Side-chain changes in a minibinder against a SpoIIAA family protein

The target was a SpoIIAA family protein from Reinekea.

Target sequence: MSQAEGAMSDVTVVVLPPRFDFQHHVVFTASYENFIANPTSSTLQLNFAQVTYLDTSALGMLMLLAKKNSASNASAGLVIVGAFGSCREMLEIANMSSYFDIR

Starting binder sequence: SEERRRVRELARRLLRKMAEAGISKDDELYKAAERMERRARGLTLTEAFDYVADVLLEIKKNSPESYRKLKAIFAEEMRRHLERLAELFEQ

This is the structural model for those sequences.
Amino acid sequence: MSQAEGAMSDVTVVVLPPRFDFQHHVVFTASYENFIANPTSSTLQLNFAQVTYLDTSALGMLMLLAKKNSASNASAGLVIVGAFGSCREMLEIANMSSYFDIR
Amino acid sequence: SEERRRVRELARRLLRKMAEAGISKDDELYKAAERMERRARGLTLTEAFDYVADVLLEIKKNSPESYRKLKAIFAEEMRRHLERLAELFEQ
């Protein structure tokens, strides 16, 4: 991923697996923790295009990301793309649009 | 157990909020919360929230106006739970 300081078009992308639940917790946290510590773009984008299963534990993992981002100095924009079907419905039921720009 | 107590408490809070909002006792979410209160054994809190979400999705198919009102009630309980999960997952 190529990042340039001050570049408005630069996005850091995390691609989520077909089954996004607590078993993915360690890998998911590792995928974003360096970005939160030292943001190199204005936006962190979570790609849900492959996700066909999402449970409440996964929503808790998203809440943790939002919490860590809010506590960081830079507080990057958080974006969700590609969510569909029941996974998109779960994001909506949980009001994740309060924390993520769900496109 | 502590999980069983929390599931029962969730059920009771949902029932109270639905009653305060004038939701019929015949409503599918109301009935689901009553079942959850009586049968809390064997459910984690996460499983309980997944169950309620599934019931809400079925309600949306048949009654979008009921869904909107019920979702608002459930979303507050979900927010509390997700904050708790975030605290547990922070390691």
């Amino acid at each position: 991923m190529s990042q340039a300081e001050g570049a408005m078009s630069d996005v850091t992308v995390v691609v989520l697996p077909p089954r996004f639940d607590f078993q993915h917790h360690v890998v998911f946290t590792a995928s974003y923790e360096n970005f939160i510590a030292n943001p190199t773009s204005s936006t962190l984008q979570l790609n849900f295009a492959q996700v066909t299963y999402l449970d409440t534990s996964a929503l808790g993992m998203l809440m943790l990301l939002a919490k860590k981002n809010s506590a960081s100095n830079a507080s990057a924009g958080l974006v969700i793309v590609g969510a569909f079907g029941s996974c998109r419905e779960m994001l909506e039921i949980a009001n994740m649009s309060s924390y993520f720009d769900i496109r | 157990s502590e999980e069983r107590r929390r599931v029962r408490e969730l059920a009771r809070r949902l029932l109270r909020k639905m009653a305060e909002a004038g939701i019929s006792k015949d409503d599918e979410l109301y009935k689901a919360a009553e079942r959850m209160e009586r049968r809390a054994r064997g459910l984690t809190l996460t499983e309980a929230f997944d169950y309620v979400a599934d019931v809400l999705l079925e309600i949306k198919k048949n009654s979008p106006e009921s869904y909107r009102k019920l979702k608002a009630i459930f979303a507050e309980e979900m927010r509390r739970h997700l904050e708790r999960l975030a605290e547990l997952f922070e390691q």

All structures and binding outcomes described here were computed, and none was measured.

Round 1 applied Asp50Tyr + Lys60His + Phe74Trp to the starting binder. Asp50 had hydrogen-bonded to target Thr56 beside the like-charged target Asp55, Lys60 had formed a salt bridge with target Glu89, and Phe74 had rested on target Ile93. The combination was predicted to impair binding severely and was discarded. Tyr50 reached the target's Leu54 backbone, Ser86 and Met90, His60 had no steady partner, and Trp74 stayed on target Ile93 while binder Leu57 and Tyr67 left it. Lost polar bonds and disturbed packing may both have contributed.

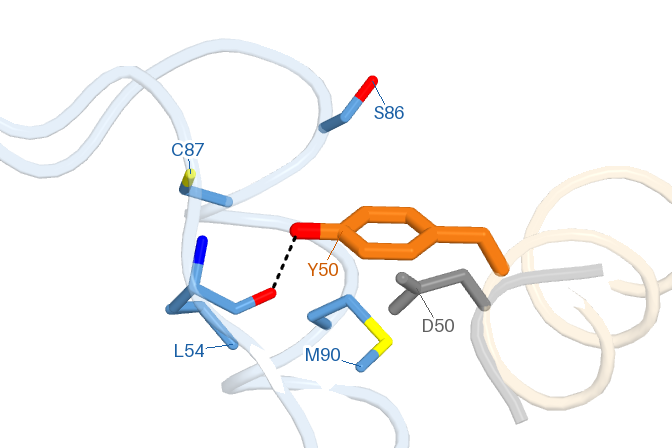
Asp50Tyr near target Leu54, Ser86, Cys87 and Met90, with the old binder overlaid on the new pose (old side chain gray, new orange, target blue). Each close-up shows one of several predicted models, with close polar atoms joined by dashes; some don't hold up in repeat predictions, and the text doesn't count them.

Round 2 tested Asp50Asn + Ala75Asn + Leu85Gln. Asp50 had bonded to target Thr56, Ala75 had grazed target Ile93 and Asn95, and Leu85 had covered target Thr56 and Gly60. A much weaker binder was expected, so the starting design remained the running best. Asn50 only brushed target Met90, Asn75 stayed marginal, and Gln85 hydrogen-bonded to target Ser57. Removing a charge repulsion apparently could not offset the lost bonds and nonpolar contact.

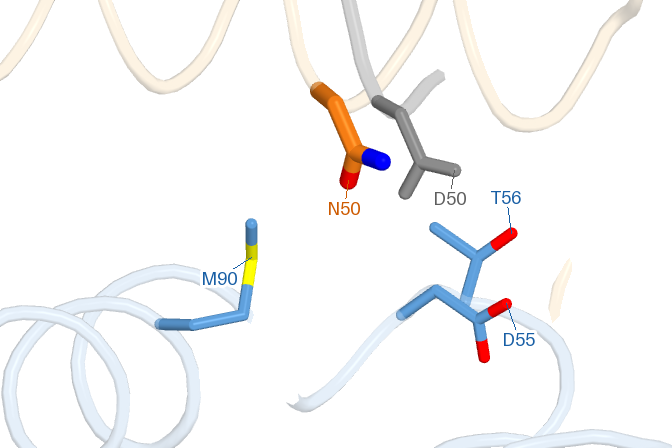
Asp50Asn with target Asp55, Thr56 and Met90.

Round 3 made the single change Phe89Tyr, at a ring lying among target Phe22, His25, Ser57, Gly60 and Met61. It was predicted to improve binding, and the variant became the running best. Tyr89 retained most of the ring's contacts and hydrogen-bonded to the backbone of target Ser57. The added hydroxyl probably supplied a polar anchor while preserving the aromatic fit.

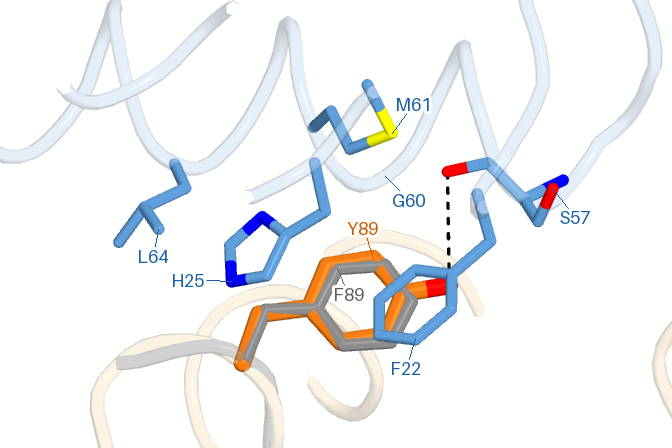
Phe89Tyr among target Phe22, His25, Ser57, Gly60, Met61 and Leu64.

In round 4, Arg12Gln altered a residue in the binder's first helix with no stable target contact. Predicted binding was essentially unchanged, and Arg12 was kept. Gln12 also lacked a partner, consistent with a position outside the interface.

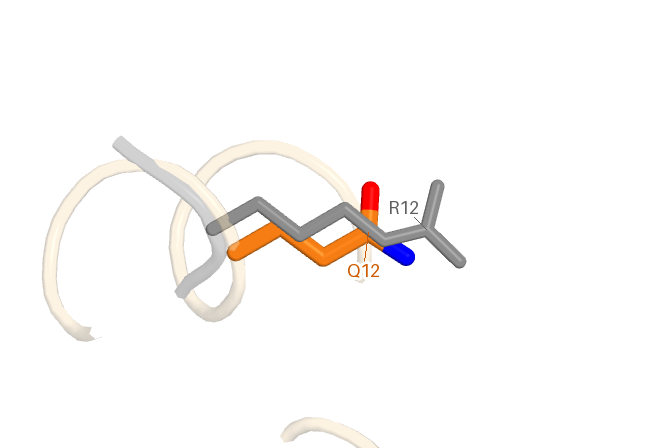
Arg12Gln, with no target residue near enough to draw.

Round 5 introduced Glu83Tyr in the binder's fourth helix, where the glutamate had only skimmed target Met63. The variant was expected to bind about as well as the running best and was not adopted. Tyr83 lay against target Met63 and hydrogen-bonded to target Tyr99. The contacts did not explain why these additions brought no benefit.

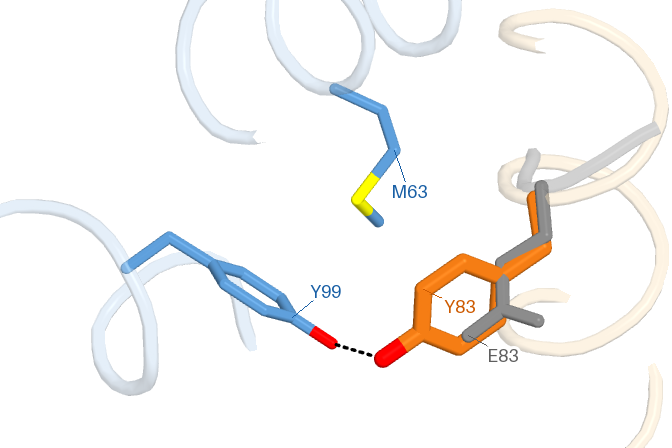
Glu83Tyr beside target Met63 and Tyr99.

Round 6 combined Lys60Arg + His81Tyr + Leu85His. In the running best, Lys60 formed salt bridges with target Glu89 and Glu92, His81 grazed target Thr56, and Leu85 covered target Thr56 and Gly60. These changes were predicted to impair binding greatly and were dropped. Arg60 bridged only to target Glu89, Tyr81 remained peripheral, and His85 made no lasting contact. Lost packing at binder position 85 and reduced charge pairing were plausible causes, though neither was isolated.

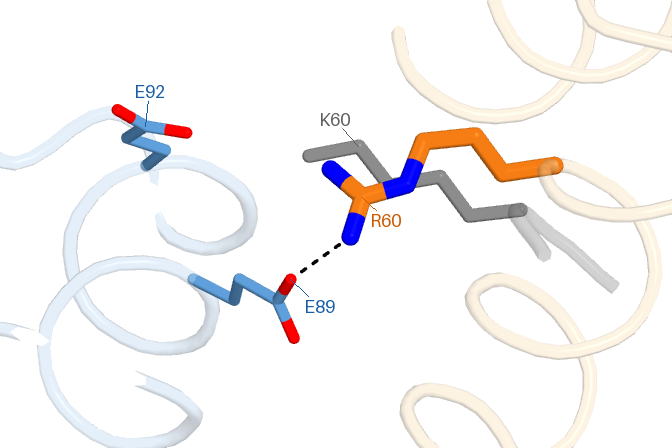
Lys60Arg with target Glu89 and Glu92.

Round 7 brought Phe74Gln + Ala75Lys + Leu85Ile into the fourth helix. Phe74 had rested on target Ile93, Ala75 had brushed target Ile93 and Asn95, and Leu85 had met target Thr56 and Gly60. The result was expected to be a far weaker binder and was set aside. Gln74 lost touch with the target, Lys75 leaned on target Asn95, and Ile85 met target Ser57 and Gly60, while binder Lys71 lost its hydrogen bond to target Asn95. Removing the aromatic cover from target Ile93 was likely part of the cost.

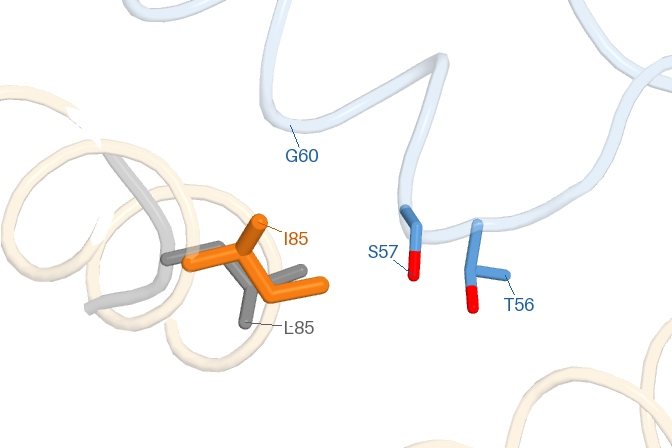
Leu85Ile near target Thr56, Ser57 and Gly60.

Round 8 tried Asp50Val + Leu57Val + Phe74Arg. Asp50 had bonded to target Thr56, Leu57 had lain across target Glu89 and Ile93, and Phe74 had shared that isoleucine. The set was predicted to impair binding sharply and was not kept. The variant could not be placed reliably on the target, leaving its contacts unknown. Valine's side chain cannot hydrogen-bond and arginine is a poor match for a nonpolar surface, so several anchors may have failed together.

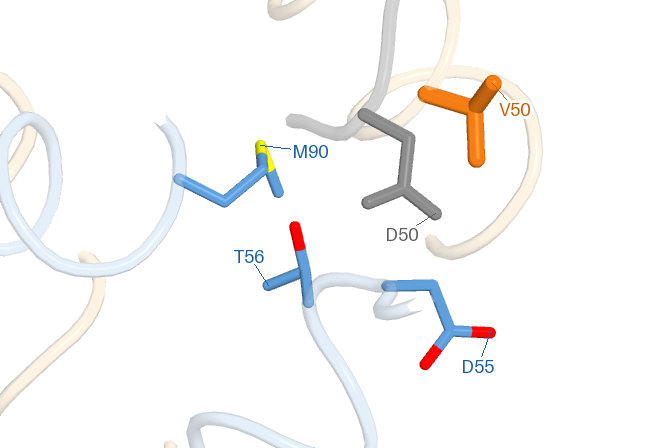
Asp50Val near target Asp55, Thr56 and Met90, with the variant overlaid on the earlier design's pose.

Round 9 examined Ala19Arg, at a first-helix position without a steady target partner. No appreciable effect on binding was predicted, and the running best stood. Arg19 did not engage the target either, presumably because even its long side chain was too distant.

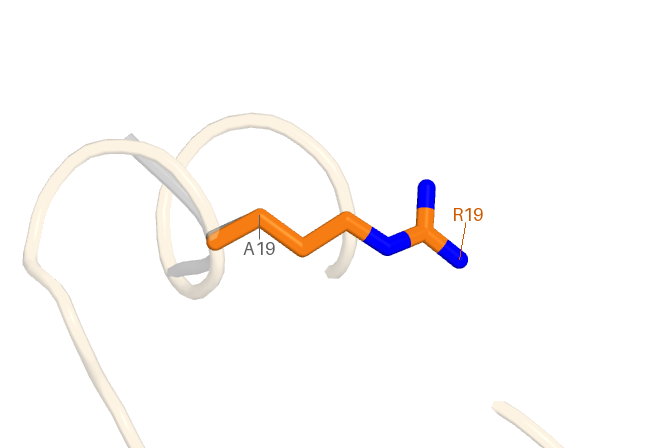
Ala19Arg, with no target residue within drawing range.

Round 10 applied Glu83Thr + Leu85Phe + Ala86Gly. Glu83 had skimmed target Met63, Leu85 had covered target Thr56 and Gly60, and Ala86 had nestled against target Met63 and Leu64. The variant was rejected as a much weaker predicted binder. Phe85 spread over target Phe22, Ser57, Gly60 and Met61, but Thr83 and Gly86 held no steady contacts, and binder Asp50 lost its hydrogen bonds to target Thr56. The larger ring may have displaced the binder, while glycine removed packing and may have loosened the helix.

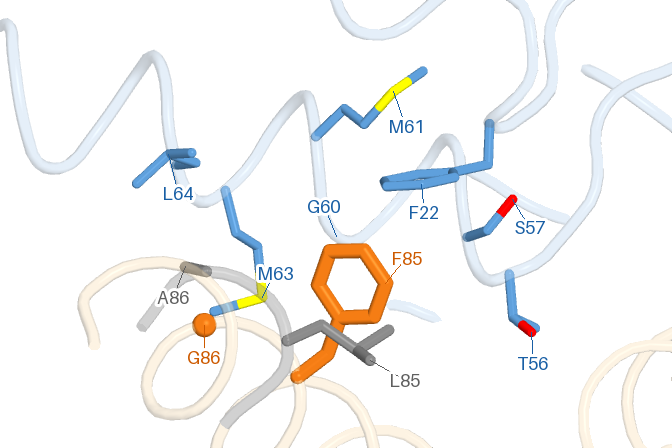
Leu85Phe and Ala86Gly with target Phe22, Thr56, Ser57, Gly60, Met61, Met63 and Leu64.

In round 11 the changes were Leu82Arg + Glu83Lys + Glu90Asp. Leu82 had pressed against target Leu59 and Met63, Glu83 had brushed that methionine, and Glu90 had touched target Leu64. Together they were predicted to impair binding heavily, and none was retained. Arg82 kept the leucine's partners, reached target Met96 and hydrogen-bonded to the backbone of target Ala94. Lys83 had no stable partner, and Asp90 gained a salt bridge with target Lys67. Placing a charge among hydrophobic side chains may have outweighed the new bonds.

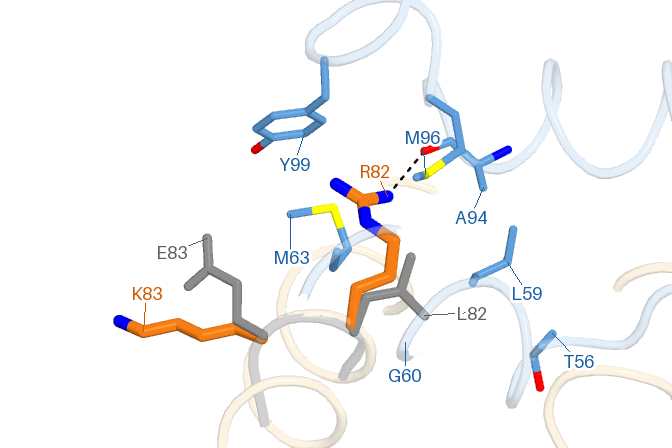
Leu82Arg and Glu83Lys with target residues including Leu59, Met63, Ala94 and Met96.

Round 12 tested Tyr89Asn, replacing the residue that met target Phe22, His25, Gly60 and Met61 and bonded to target Ser57. A weaker binder was expected, so the tyrosine stayed. Asn89 touched only target His25, suggesting that a short polar side chain could not fill the space the ring had occupied.

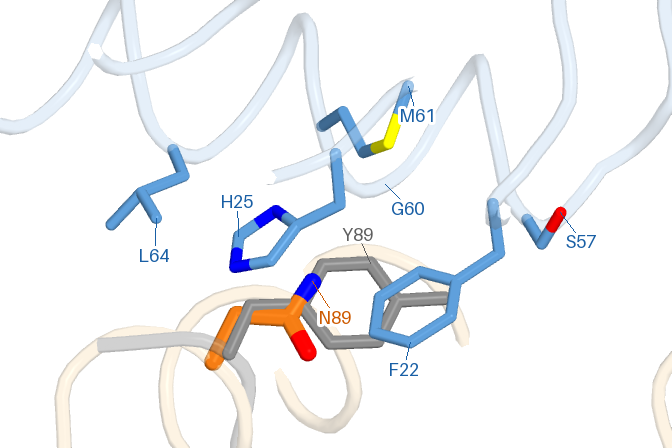
Tyr89Asn among target Phe22, His25, Ser57, Gly60, Met61 and Leu64.

Round 13 made Phe49Asn in the binder's third helix, where the ring had leaned on target Thr56. This was predicted to impair binding and was not carried forward. Asn49 scarcely reached the threonine, binder Leu85 lost contact with it, and binder Lys71 lost its bond to the backbone of target Glu92. The phenylalanine probably supported neighbouring contacts as well as making its own.

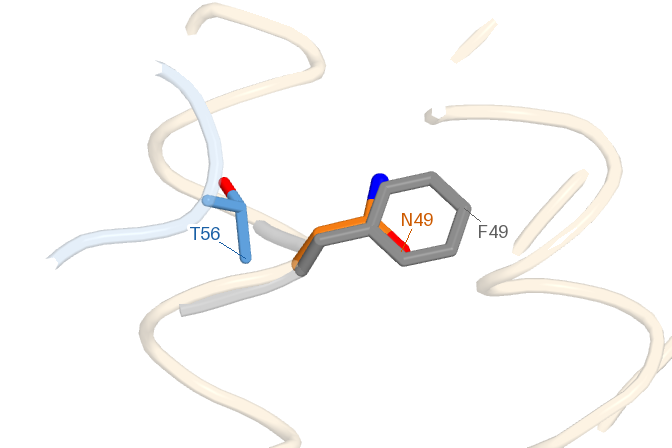
Phe49Asn beside target Thr56.

Round 14 took Leu82Arg alone, again replacing the leucine that faced target Leu59 and Met63. The variant was expected to be a far weaker binder and was discarded. Arg82 once more added contact with target Met96 and a bond to the backbone of target Ala94, while binder Thr46 and Leu85 lost their packing against target Thr56. This change was thus sufficient for a large predicted loss like that of round 11, probably because a long, charged side chain suited the hydrophobic patch poorly.

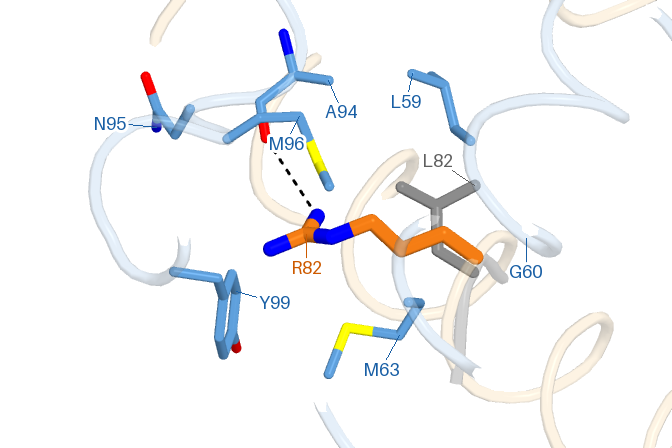
Leu82Arg with target residues including Leu59, Met63, Ala94 and Met96.

Round 15 combined Ala53Asp + Lys60Arg + Tyr89Phe. Ala53 had sat against target Met90, Lys60 had paired with target Glu89 and Glu92, and Tyr89 had bonded to target Ser57. Binding was predicted to be greatly impaired, leaving the running best in place. Asp53 set a charge against target Met90, Arg60 merely grazed target Glu89, and Phe89 kept its packing without the hydroxyl's bond. Reversing round 3 likely explained some of the loss, and the misplaced charge and broken salt bridges may have added to it.

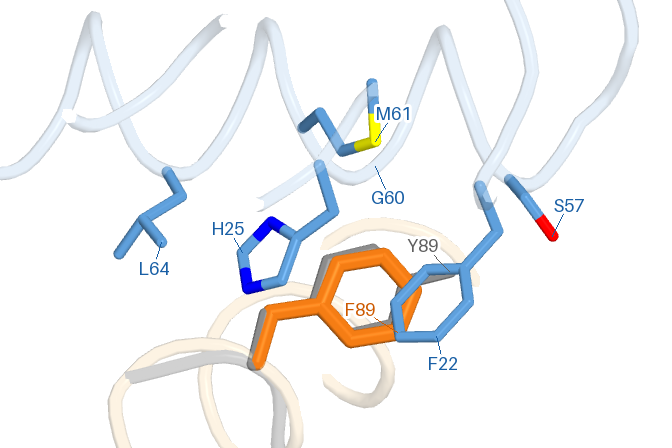
Tyr89Phe among target Phe22, His25, Ser57, Gly60, Met61 and Leu64.

Round 16 introduced Glu47Gln + Leu57Ile + Glu76Asp. Neither glutamate had held a steady target contact, whereas Leu57 had lain across target Glu89 and Ile93. The variant was expected to be a stronger binder and became the running best. Ile57 kept both partners and added target Met90, while Gln47 and Asp76 remained unengaged. A closer fit of the isoleucine was the likeliest reason, although it was not tested alone.

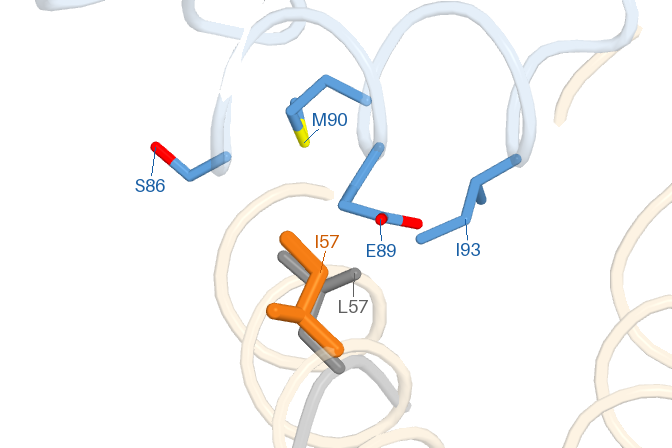
Leu57Ile with target Ser86, Glu89, Met90 and Ile93.

Round 17 tested Leu43Val + Glu65Pro + Tyr67Phe. Leu43, in a binder loop, and Glu65, in the fourth helix, had no stable target partners, and Tyr67 had touched target Ile93. The set was predicted to leave binding about the same and was not adopted. Val43 and Pro65 stayed off the target, while Phe67 met target Glu92 and Ile93. The ring therefore seemed to suffice here without its hydroxyl.

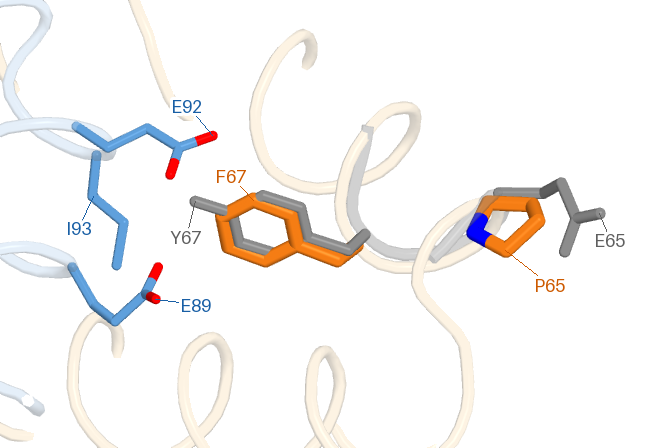
Tyr67Phe and Glu65Pro with target Glu89, Glu92 and Ile93.

The best design overall came from round 16, carried Glu47Gln + Leu57Ile + Glu76Asp + Phe89Tyr, and was expected to be a stronger binder than the starting design, with a confidently modelled interface.

Final binder sequence: SEERRRVRELARRLLRKMAEAGISKDDELYKAAERMERRARGLTLTQAFDYVADVLIEIKKNSPESYRKLKAIFADEMRRHLERLAELYEQ

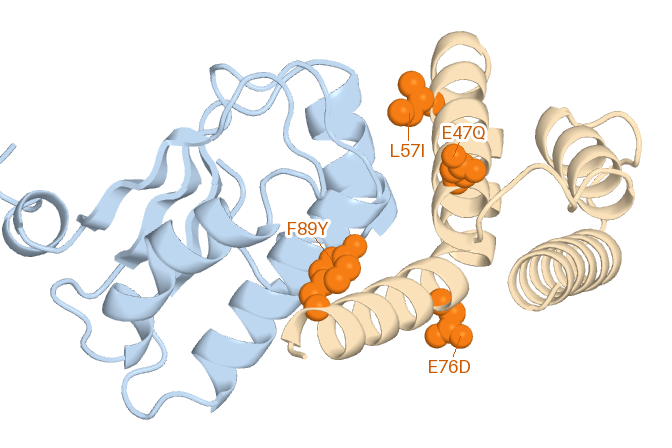
The final complex, with the target pale blue, the binder pale orange and side chains that differ from the start as orange spheres.

The predictions favored a largely hydrophobic face on the binder's third and fourth helices, secured by a few polar bonds. Single changes gave the clearest support for tyrosine at binder position 89, combining ring packing with a bond to target Ser57, for leucine over arginine at 82, against target Leu59 and Met63, and for phenylalanine over asparagine at 49, against target Thr56. Combined changes suggested, less firmly, keeping the binder's nonpolar Ala53, Ile57 and Phe74 around target Met90 and Ile93, and its Leu85 and Ala86 along target Gly60, Met63 and Leu64. They also pointed to binder Asp50 for hydrogen bonds to target Thr56, and binder Lys60 for salt bridges to target Glu89 and Glu92.

The predictions disfavored charges against the hydrophobic patches and small polar replacements for contacting rings. The changes tried in the binder's first helix made little difference, and extra contacts, as at binder positions 82 and 83, did not in themselves improve predicted binding.